Designing a minibinder against a PASTA domain-containing protein

A surface that mixes aromatic rings, acidic side chains and exposed backbone poses a problem of balance: a binder gains by covering nonpolar atoms, but pays for any polar group it takes out of water and leaves unpaired. The target here, a PASTA domain-containing protein from Mycobacteriaceae, presents such a surface across strands, loops and helical segments.

Target sequence, possibly one domain of the protein: MSENPLDGPEATPREVISDALGGGWSMADAALDALDRAGFSVVSRVWVAQLDLADGDAGYVAVHTTPEGAVSAVIRWAGQLGIVVDDLTTESGSQTLDAHPEVASYGVYNVPVER

Starting minibinder, 94 residues: SELKALRIRVRDKIIERLKEDPDFKNLKKFPGGSPKRKGKTAAGVYINLTLEAKAGEVDEDKLNKIIDDVVDEVLKETPGDYKVEIDVSIIDAN

Structure prediction before any mutation:
Amino acid sequence: MSENPLDGPEATPREVISDALGGGWSMADAALDALDRAGFSVVSRVWVAQLDLADGDAGYVAVHTTPEGAVSAVIRWAGQLGIVVDDLTTESGSQTLDAHPEVASYGVYNVPVER
Amino acid sequence: SELKALRIRVRDKIIERLKEDPDFKNLKKFPGGSPKRKGKTAAGVYINLTLEAKAGEVDEDKLNKIIDDVVDEVLKETPGDYKVEIDVSIIDAN
């Protein structure tokens, strides 16, 4: 019975590329490094940052590859509204945004890339 | 607003219950939520909760049970006919 990482539920990009190349890990690493240097990310899931304003249609949204990046985006947008938030993942940070009348909602979401 | 307050109450009560349970109390939580973004409604709320854990080691049935119980409790205490939609994601903390 063949054990192919591509048959697994969460094969990594490195495993996928290496298998396609016949098991060449160094070439798979080089390809991924080149993509990374060019500003590309190979992901199956993303982090979505959002901050919605109370007036309904205005708001902010961005896509990040890390939860830290997504959290930083919400904090930055809050700052543009004059709201100082040090750490969104704490109860204190969430309470600050919760209390603000201009903020309808905010969040950091991990979602799959849909085909 | 009333929907914002409902969202906060549900989210906070879920987090409180998870902190009381040894299976979930140490999980890192990323809050999220909005008015229903799927095209409506003024009568409902959407909550997204992302947890960092080893997904294979999380009892999802137990987690969903805790969440359902909290939602039921809050809705029983809340005048009105509100919908609460909760989306929970578990990501690998490795």

Structures and outcomes alike come from computer prediction, with nothing measured in the lab. The starting design has no reliably modelled position on the target. Each mutant is made from, and compared with, the current lead, meaning the best design so far. All changes are in the binder.

1. Phe30 to Tyr, Gly33 to Pro and Pro35 to Lys are predicted to improve binding greatly. A defined pose appears, with the binder's first strand lying against the target. Tyr30 rests on target Trp47, Pro67 and Thr90, and Pro33 on target Gln50, Tyr106, Gly107 and Tyr109, while Lys35 in the following loop has no lasting contact. Proline may help by stiffening the chain and adding nonpolar surface, though no change is tested alone. This mutant becomes the current lead.

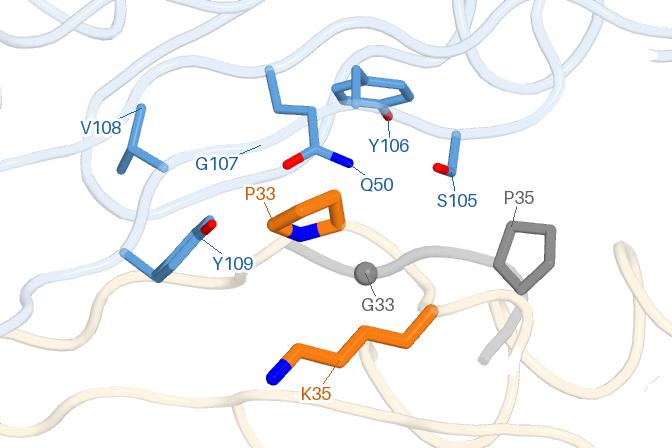
Gly33 to Pro and Pro35 to Lys with target Gln50 and Ser105 through Tyr109, showing old side chains in gray, new ones in orange and target residues in blue. Dashes in these pictures mark polar contacts in a single prediction; the description keeps to bonds found in a majority of the models.

2. With Ile8 to Asn, Ser34 to Gln and Ile91 to Tyr, predicted binding is weaker. Asn8 in the first helix and Gln34 in the loop add hydrogen bonds to the backbone of target Asp98 and Tyr106, respectively. In the third strand, Tyr91 keeps target Trp47 but exchanges Arg45 and Asn110 for Pro67. The pose moves, and the added bonds apparently fail to offset the disturbed packing.

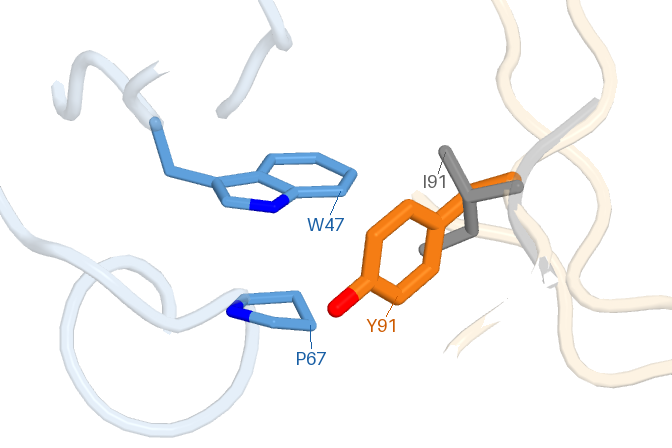
Ile91 to Tyr beside target Trp47 and Pro67, with the old binder overlaid on the new pose.

3. Lys28 to Asn and Pro33 to Thr are predicted to be very damaging. Loop residue 28 gives up only a faint contact with target Glu91. Thr33 forms a backbone hydrogen bond with target Tyr106 but loses all of proline's packing, plausibly the larger cost, and the binder shifts.

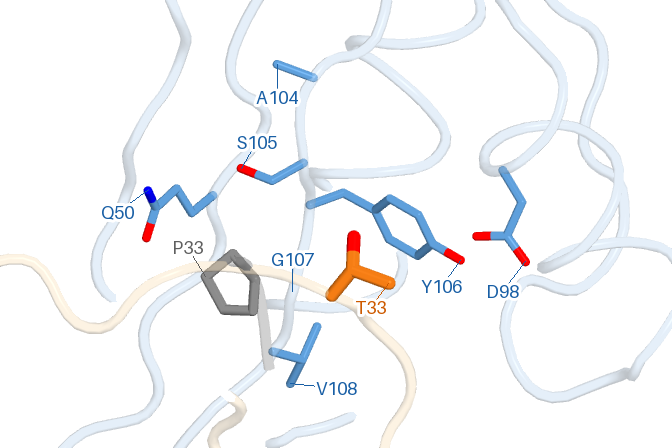
Pro33 to Thr among target Gln50, Tyr106 and Gly107.

4. Combining Tyr30 to Phe with Pro33 to Ile is predicted to impair binding. In an altered pose, Phe30, lacking the hydroxyl, keeps target Trp47 and Pro67 but loses Thr90. Ile33 lies against target Ser105 and Tyr106 and gains backbone hydrogen bonds, yet no longer reaches target Gln50 or Gly107. Either loss could matter.

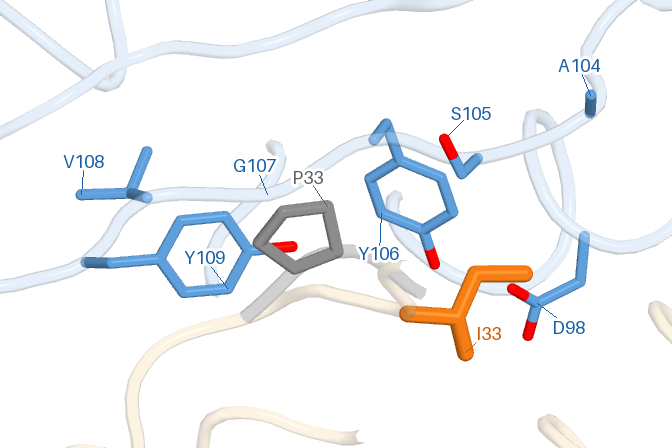
Pro33 to Ile near target Ser105, Tyr106 and Tyr109.

5. Asn48 to Leu and Lys83 to Asp are predicted to be advantageous. In the second strand, Asn48 only grazes target Tyr109, whereas leucine settles against it, a sensible pairing of hydrocarbon and aromatic ring. Third-strand residue 83 has no persistent contact in either form, so leucine is the likelier contributor, though it is not isolated. Binder Lys28 also closes on target Glu91, while binder Pro31 loses a backbone hydrogen bond to target Val108. Both changes join the current lead.

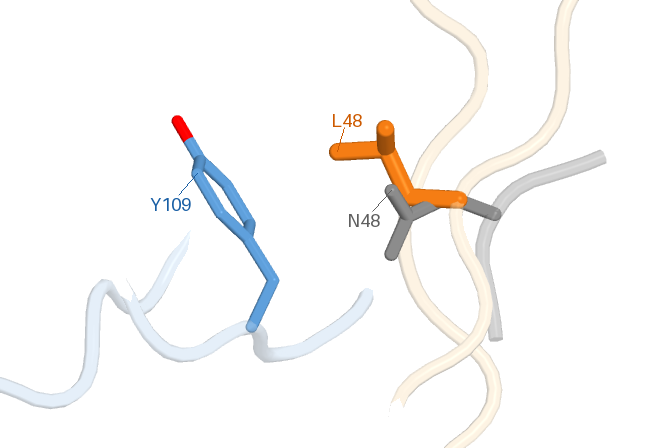
Asn48 to Leu beside target Tyr109.

6. Predicted binding is much weaker with Arg11 to Lys and Lys29 to Leu. In the first helix, Lys11 preserves arginine's salt bridge to target Asp98 and hydrogen bond to target Tyr106. First-strand residue 29 stays marginal, so the local contacts explain little. The pose does move, however, separating binder Lys4 from its packing on target Asp98, and binder Tyr30 from target Thr90.

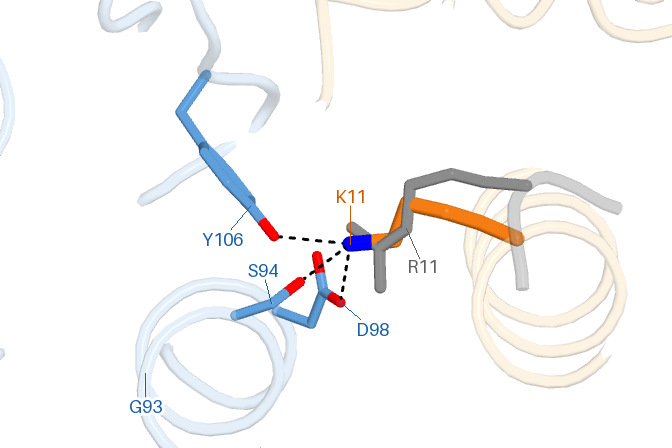
Arg11 to Lys with target Ser94, Asp98 and Tyr106.

7. Lys29 to Arg, Ser89 to Asn and Ala93 to Val are predicted to impair binding severely. The new side chains merely brush target Thr89, Asn110 and Trp47, respectively. The cost may be indirect, since binder Lys28 and Pro31 leave target Glu91 and binder Tyr30 trades target Thr90 for Val108.

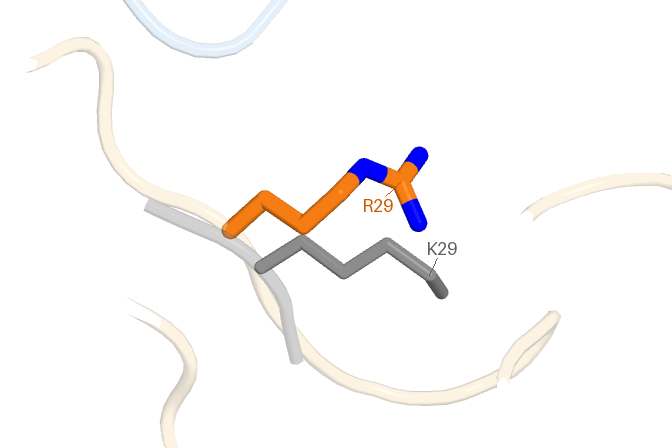
Lys29 to Arg, with no target residue near enough to draw.

8. Lys4 to Tyr with Tyr30 to Ser is predicted to be highly damaging, leaving no dependable pose. In the current lead, Lys4 of the first helix hydrogen-bonds to the backbone of target Leu97, Asp98, His100 and Val103. Tyrosine cannot mimic that ammonium group, and serine lacks the ring that covers target Trp47, so two anchors may go at once.

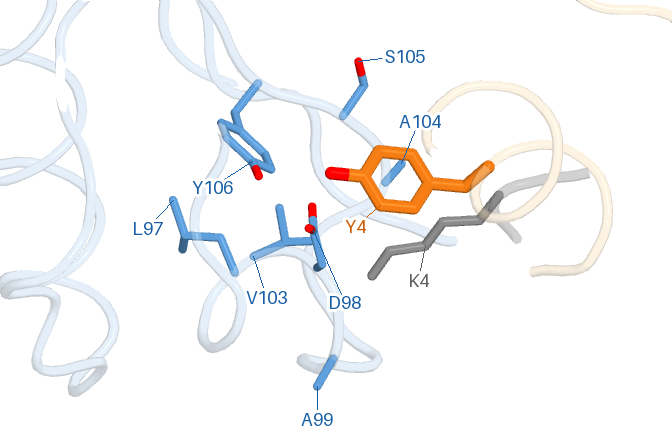
Lys4 to Tyr, overlaid on the earlier pose, near target Leu97, Asp98 and Val103.

9. For Lys29 to Arg, Ser89 to Asn and Ile91 to Val, predicted binding is weaker. Third-strand Asn89 gains a hydrogen bond to the backbone of target Asn110, and Val91 retains isoleucine's contacts with target Trp47 and Asn110. The losses at target Thr90 and Glu91 repeat those of mutant 7, suggesting that one or both shared changes cause them.

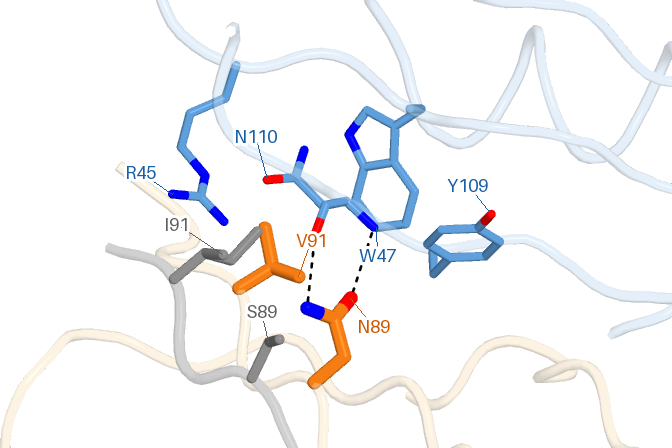
Ile91 to Val and Ser89 to Asn near target Arg45, Trp47 and Asn110.

10. Lys29 to Val, Pro33 to Met and Thr50 to Ser are predicted to be damaging. As the binder repositions, Val29 makes no stable contact, and Met33 gains backbone hydrogen bonds but loses target Gln50 and Gly107. Second-strand residue 50 swaps packing on target Trp47 for a hydrogen bond to the backbone of target Asn110. Again, new hydrogen bonds seem a poor return for lost packing.

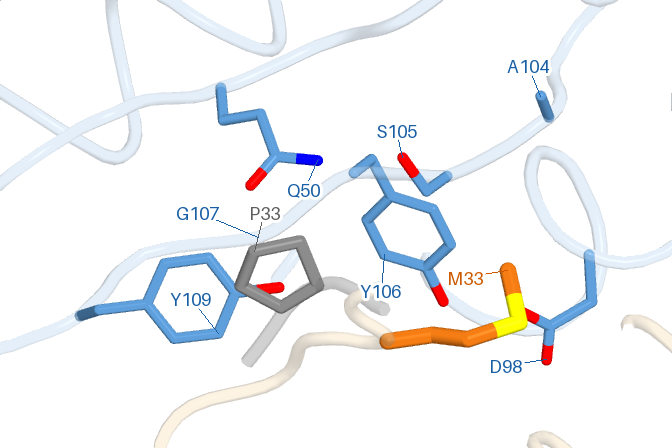
Pro33 to Met among target Gln50, Tyr106 and Tyr109.

11. Arg11 to Trp and Lys29 to Tyr are predicted to impair binding sharply. Neutral tryptophan forfeits arginine's links to target Asp98 and Tyr106 and just skims target Ser94, while Tyr29 scarcely reaches target Thr89 in the displaced pose. Aromatic bulk appears not to compensate for the missing charge pair.

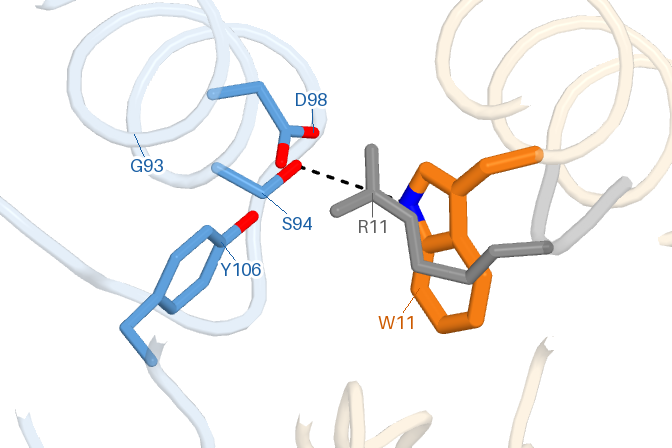
Arg11 to Trp with target Ser94, Asp98 and Tyr106.

12. With Arg7 to Tyr, Ile8 to Tyr and Arg11 to Leu, predicted binding is far weaker, and the binder cannot be placed reliably. In the current lead, Arg7 hydrogen-bonds to the backbone of target Ala104, while Ile8 and Arg11 meet target Asp98. Removing two positive charges probably makes this helix a poorer match for the acidic patch.

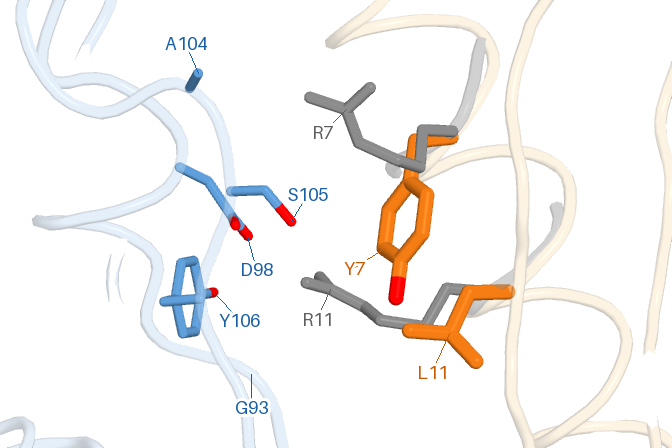
Arg7 to Tyr and Arg11 to Leu, overlaid on the earlier pose, near target Asp98, Ala104 and Tyr106.

13. Arg7 to Leu and Lys28 to His are predicted to be strongly damaging. Leucine's side chain cannot donate arginine's hydrogen bond to target Ala104, and histidine keeps only a trace of lysine's contact with target Glu91. Binder Pro31 also leaves target Glu91 and Ser92, so both helix and strand may loosen.

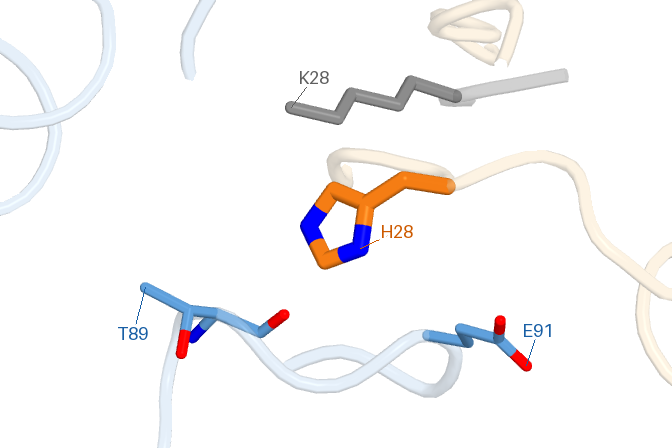
Lys28 to His near target Thr89 and Glu91.

14. Tyr30 to Glu and Thr50 to Ser are predicted to impair binding greatly, and no trustworthy pose remains. Both original residues lie against target Trp47. Replacing a ring with a carboxylate and removing threonine's methyl group likely strips away much of that nonpolar cover.

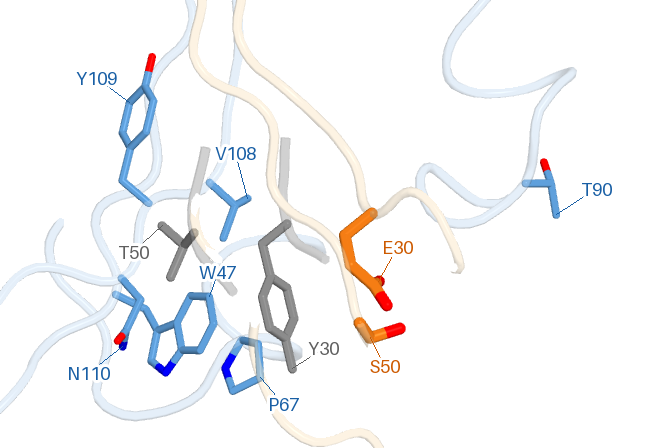
Tyr30 to Glu and Thr50 to Ser around target Trp47, Pro67 and Asn110.

15. Predicted binding is much weaker after Arg11 to Asn and Tyr30 to Leu, with the binder's placement uncertain. Asparagine is too short to match arginine and has no charge to pair with target Asp98. Leucine is nonpolar but may fit target Trp47 and Pro67 less well than a flat ring.

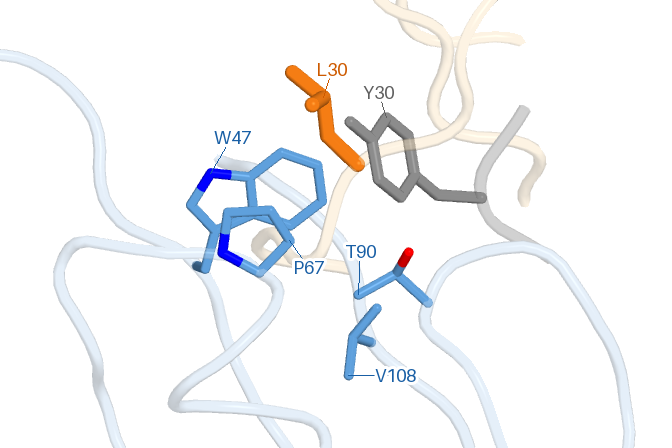
Tyr30 to Leu, overlaid on the earlier pose, near target Trp47, Pro67 and Thr90.

16. Lys4 to Arg, Tyr30 to Phe and Leu48 to Arg are predicted to be severely damaging and yield no convincing pose. Arginine's broad tip may not fit where Lys4 meets the target backbone, Phe30 lacks the hydroxyl, and Arg48 brings charge to leucine's contact with target Tyr109. Their effects cannot be separated.

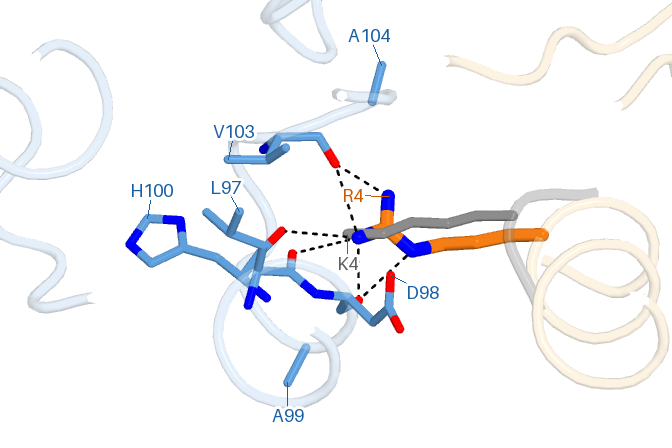
Lys4 to Arg with target Leu97, Asp98, His100 and Val103.

17. Together, Arg7 to Tyr, Arg11 to His and Leu48 to Val are predicted to impair binding heavily. The arginines' hydrogen bonds and salt bridge give way to glancing contacts around target Asp98 and Tyr106, and the shorter valine hardly reaches target Tyr109. The pose shifts, perhaps because all three holds slacken.

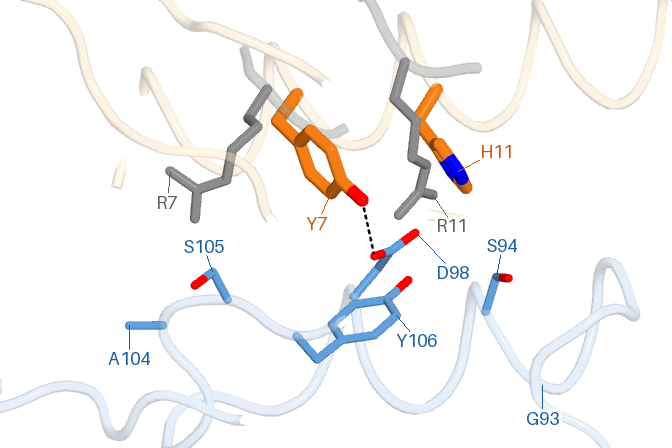
Arg11 to His and Arg7 to Tyr near target Asp98, Ala104 and Tyr106.

18. With Lys4 to Ser and Tyr30 to Met, predicted binding is far weaker, and no clear pose emerges. Serine is probably too short to reach lysine's backbone partners around target Asp98, and flexible methionine offers target Trp47 no aromatic face.

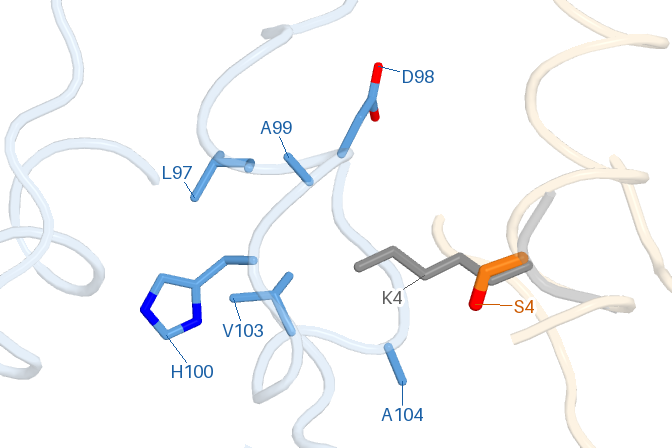
Lys4 to Ser, overlaid on the earlier pose, near target Leu97, Asp98, His100 and Val103.

The best design overall is mutant 5, carrying Phe30 to Tyr, Gly33 to Pro, Pro35 to Lys, Asn48 to Leu and Lys83 to Asp. Its predicted binding is much stronger than the starting design's, and its interface is modelled with moderate confidence.

Final sequence: SELKALRIRVRDKIIERLKEDPDFKNLKKYPGPSKKRKGKTAAGVYILLTLEAKAGEVDEDKLNKIIDDVVDEVLKETPGDYDVEIDVSIIDAN

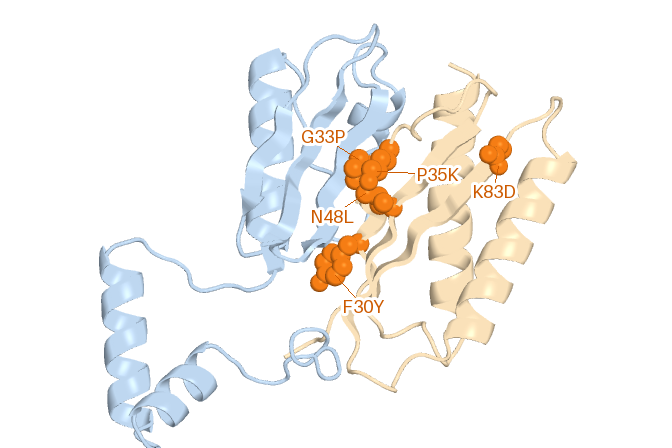
The whole final complex, with the target pale blue, the binder pale orange and side chains that differ from the start as orange spheres.

The predictions favor a binder with a positively charged helix beside closely packed strands, although every mutant combines changes, so preferences at single positions are inferences. On the helix, they favor Lys4 for the backbone around target Asp98, Arg7 for the backbone of target Ala104, and Arg11 for target Asp98 and Tyr106. On the strands, they favor aromatic Tyr30 against target Trp47, Pro67 and Thr90, compact Pro33 against target Gln50, Tyr106 and Gly107, and nonpolar Leu48 against target Tyr109. Binder Thr50 and Ile91 add further cover for target Trp47.

The same predictions argue against neutralizing the helix's basic residues, treating lysine and arginine as interchangeable, removing the ring at binder position 30, or trading proline's packing for extra hydrogen bonds. Even peripheral changes call for care, since mutants that lose contact with target Thr90 and Glu91 are repeatedly predicted to bind more weakly.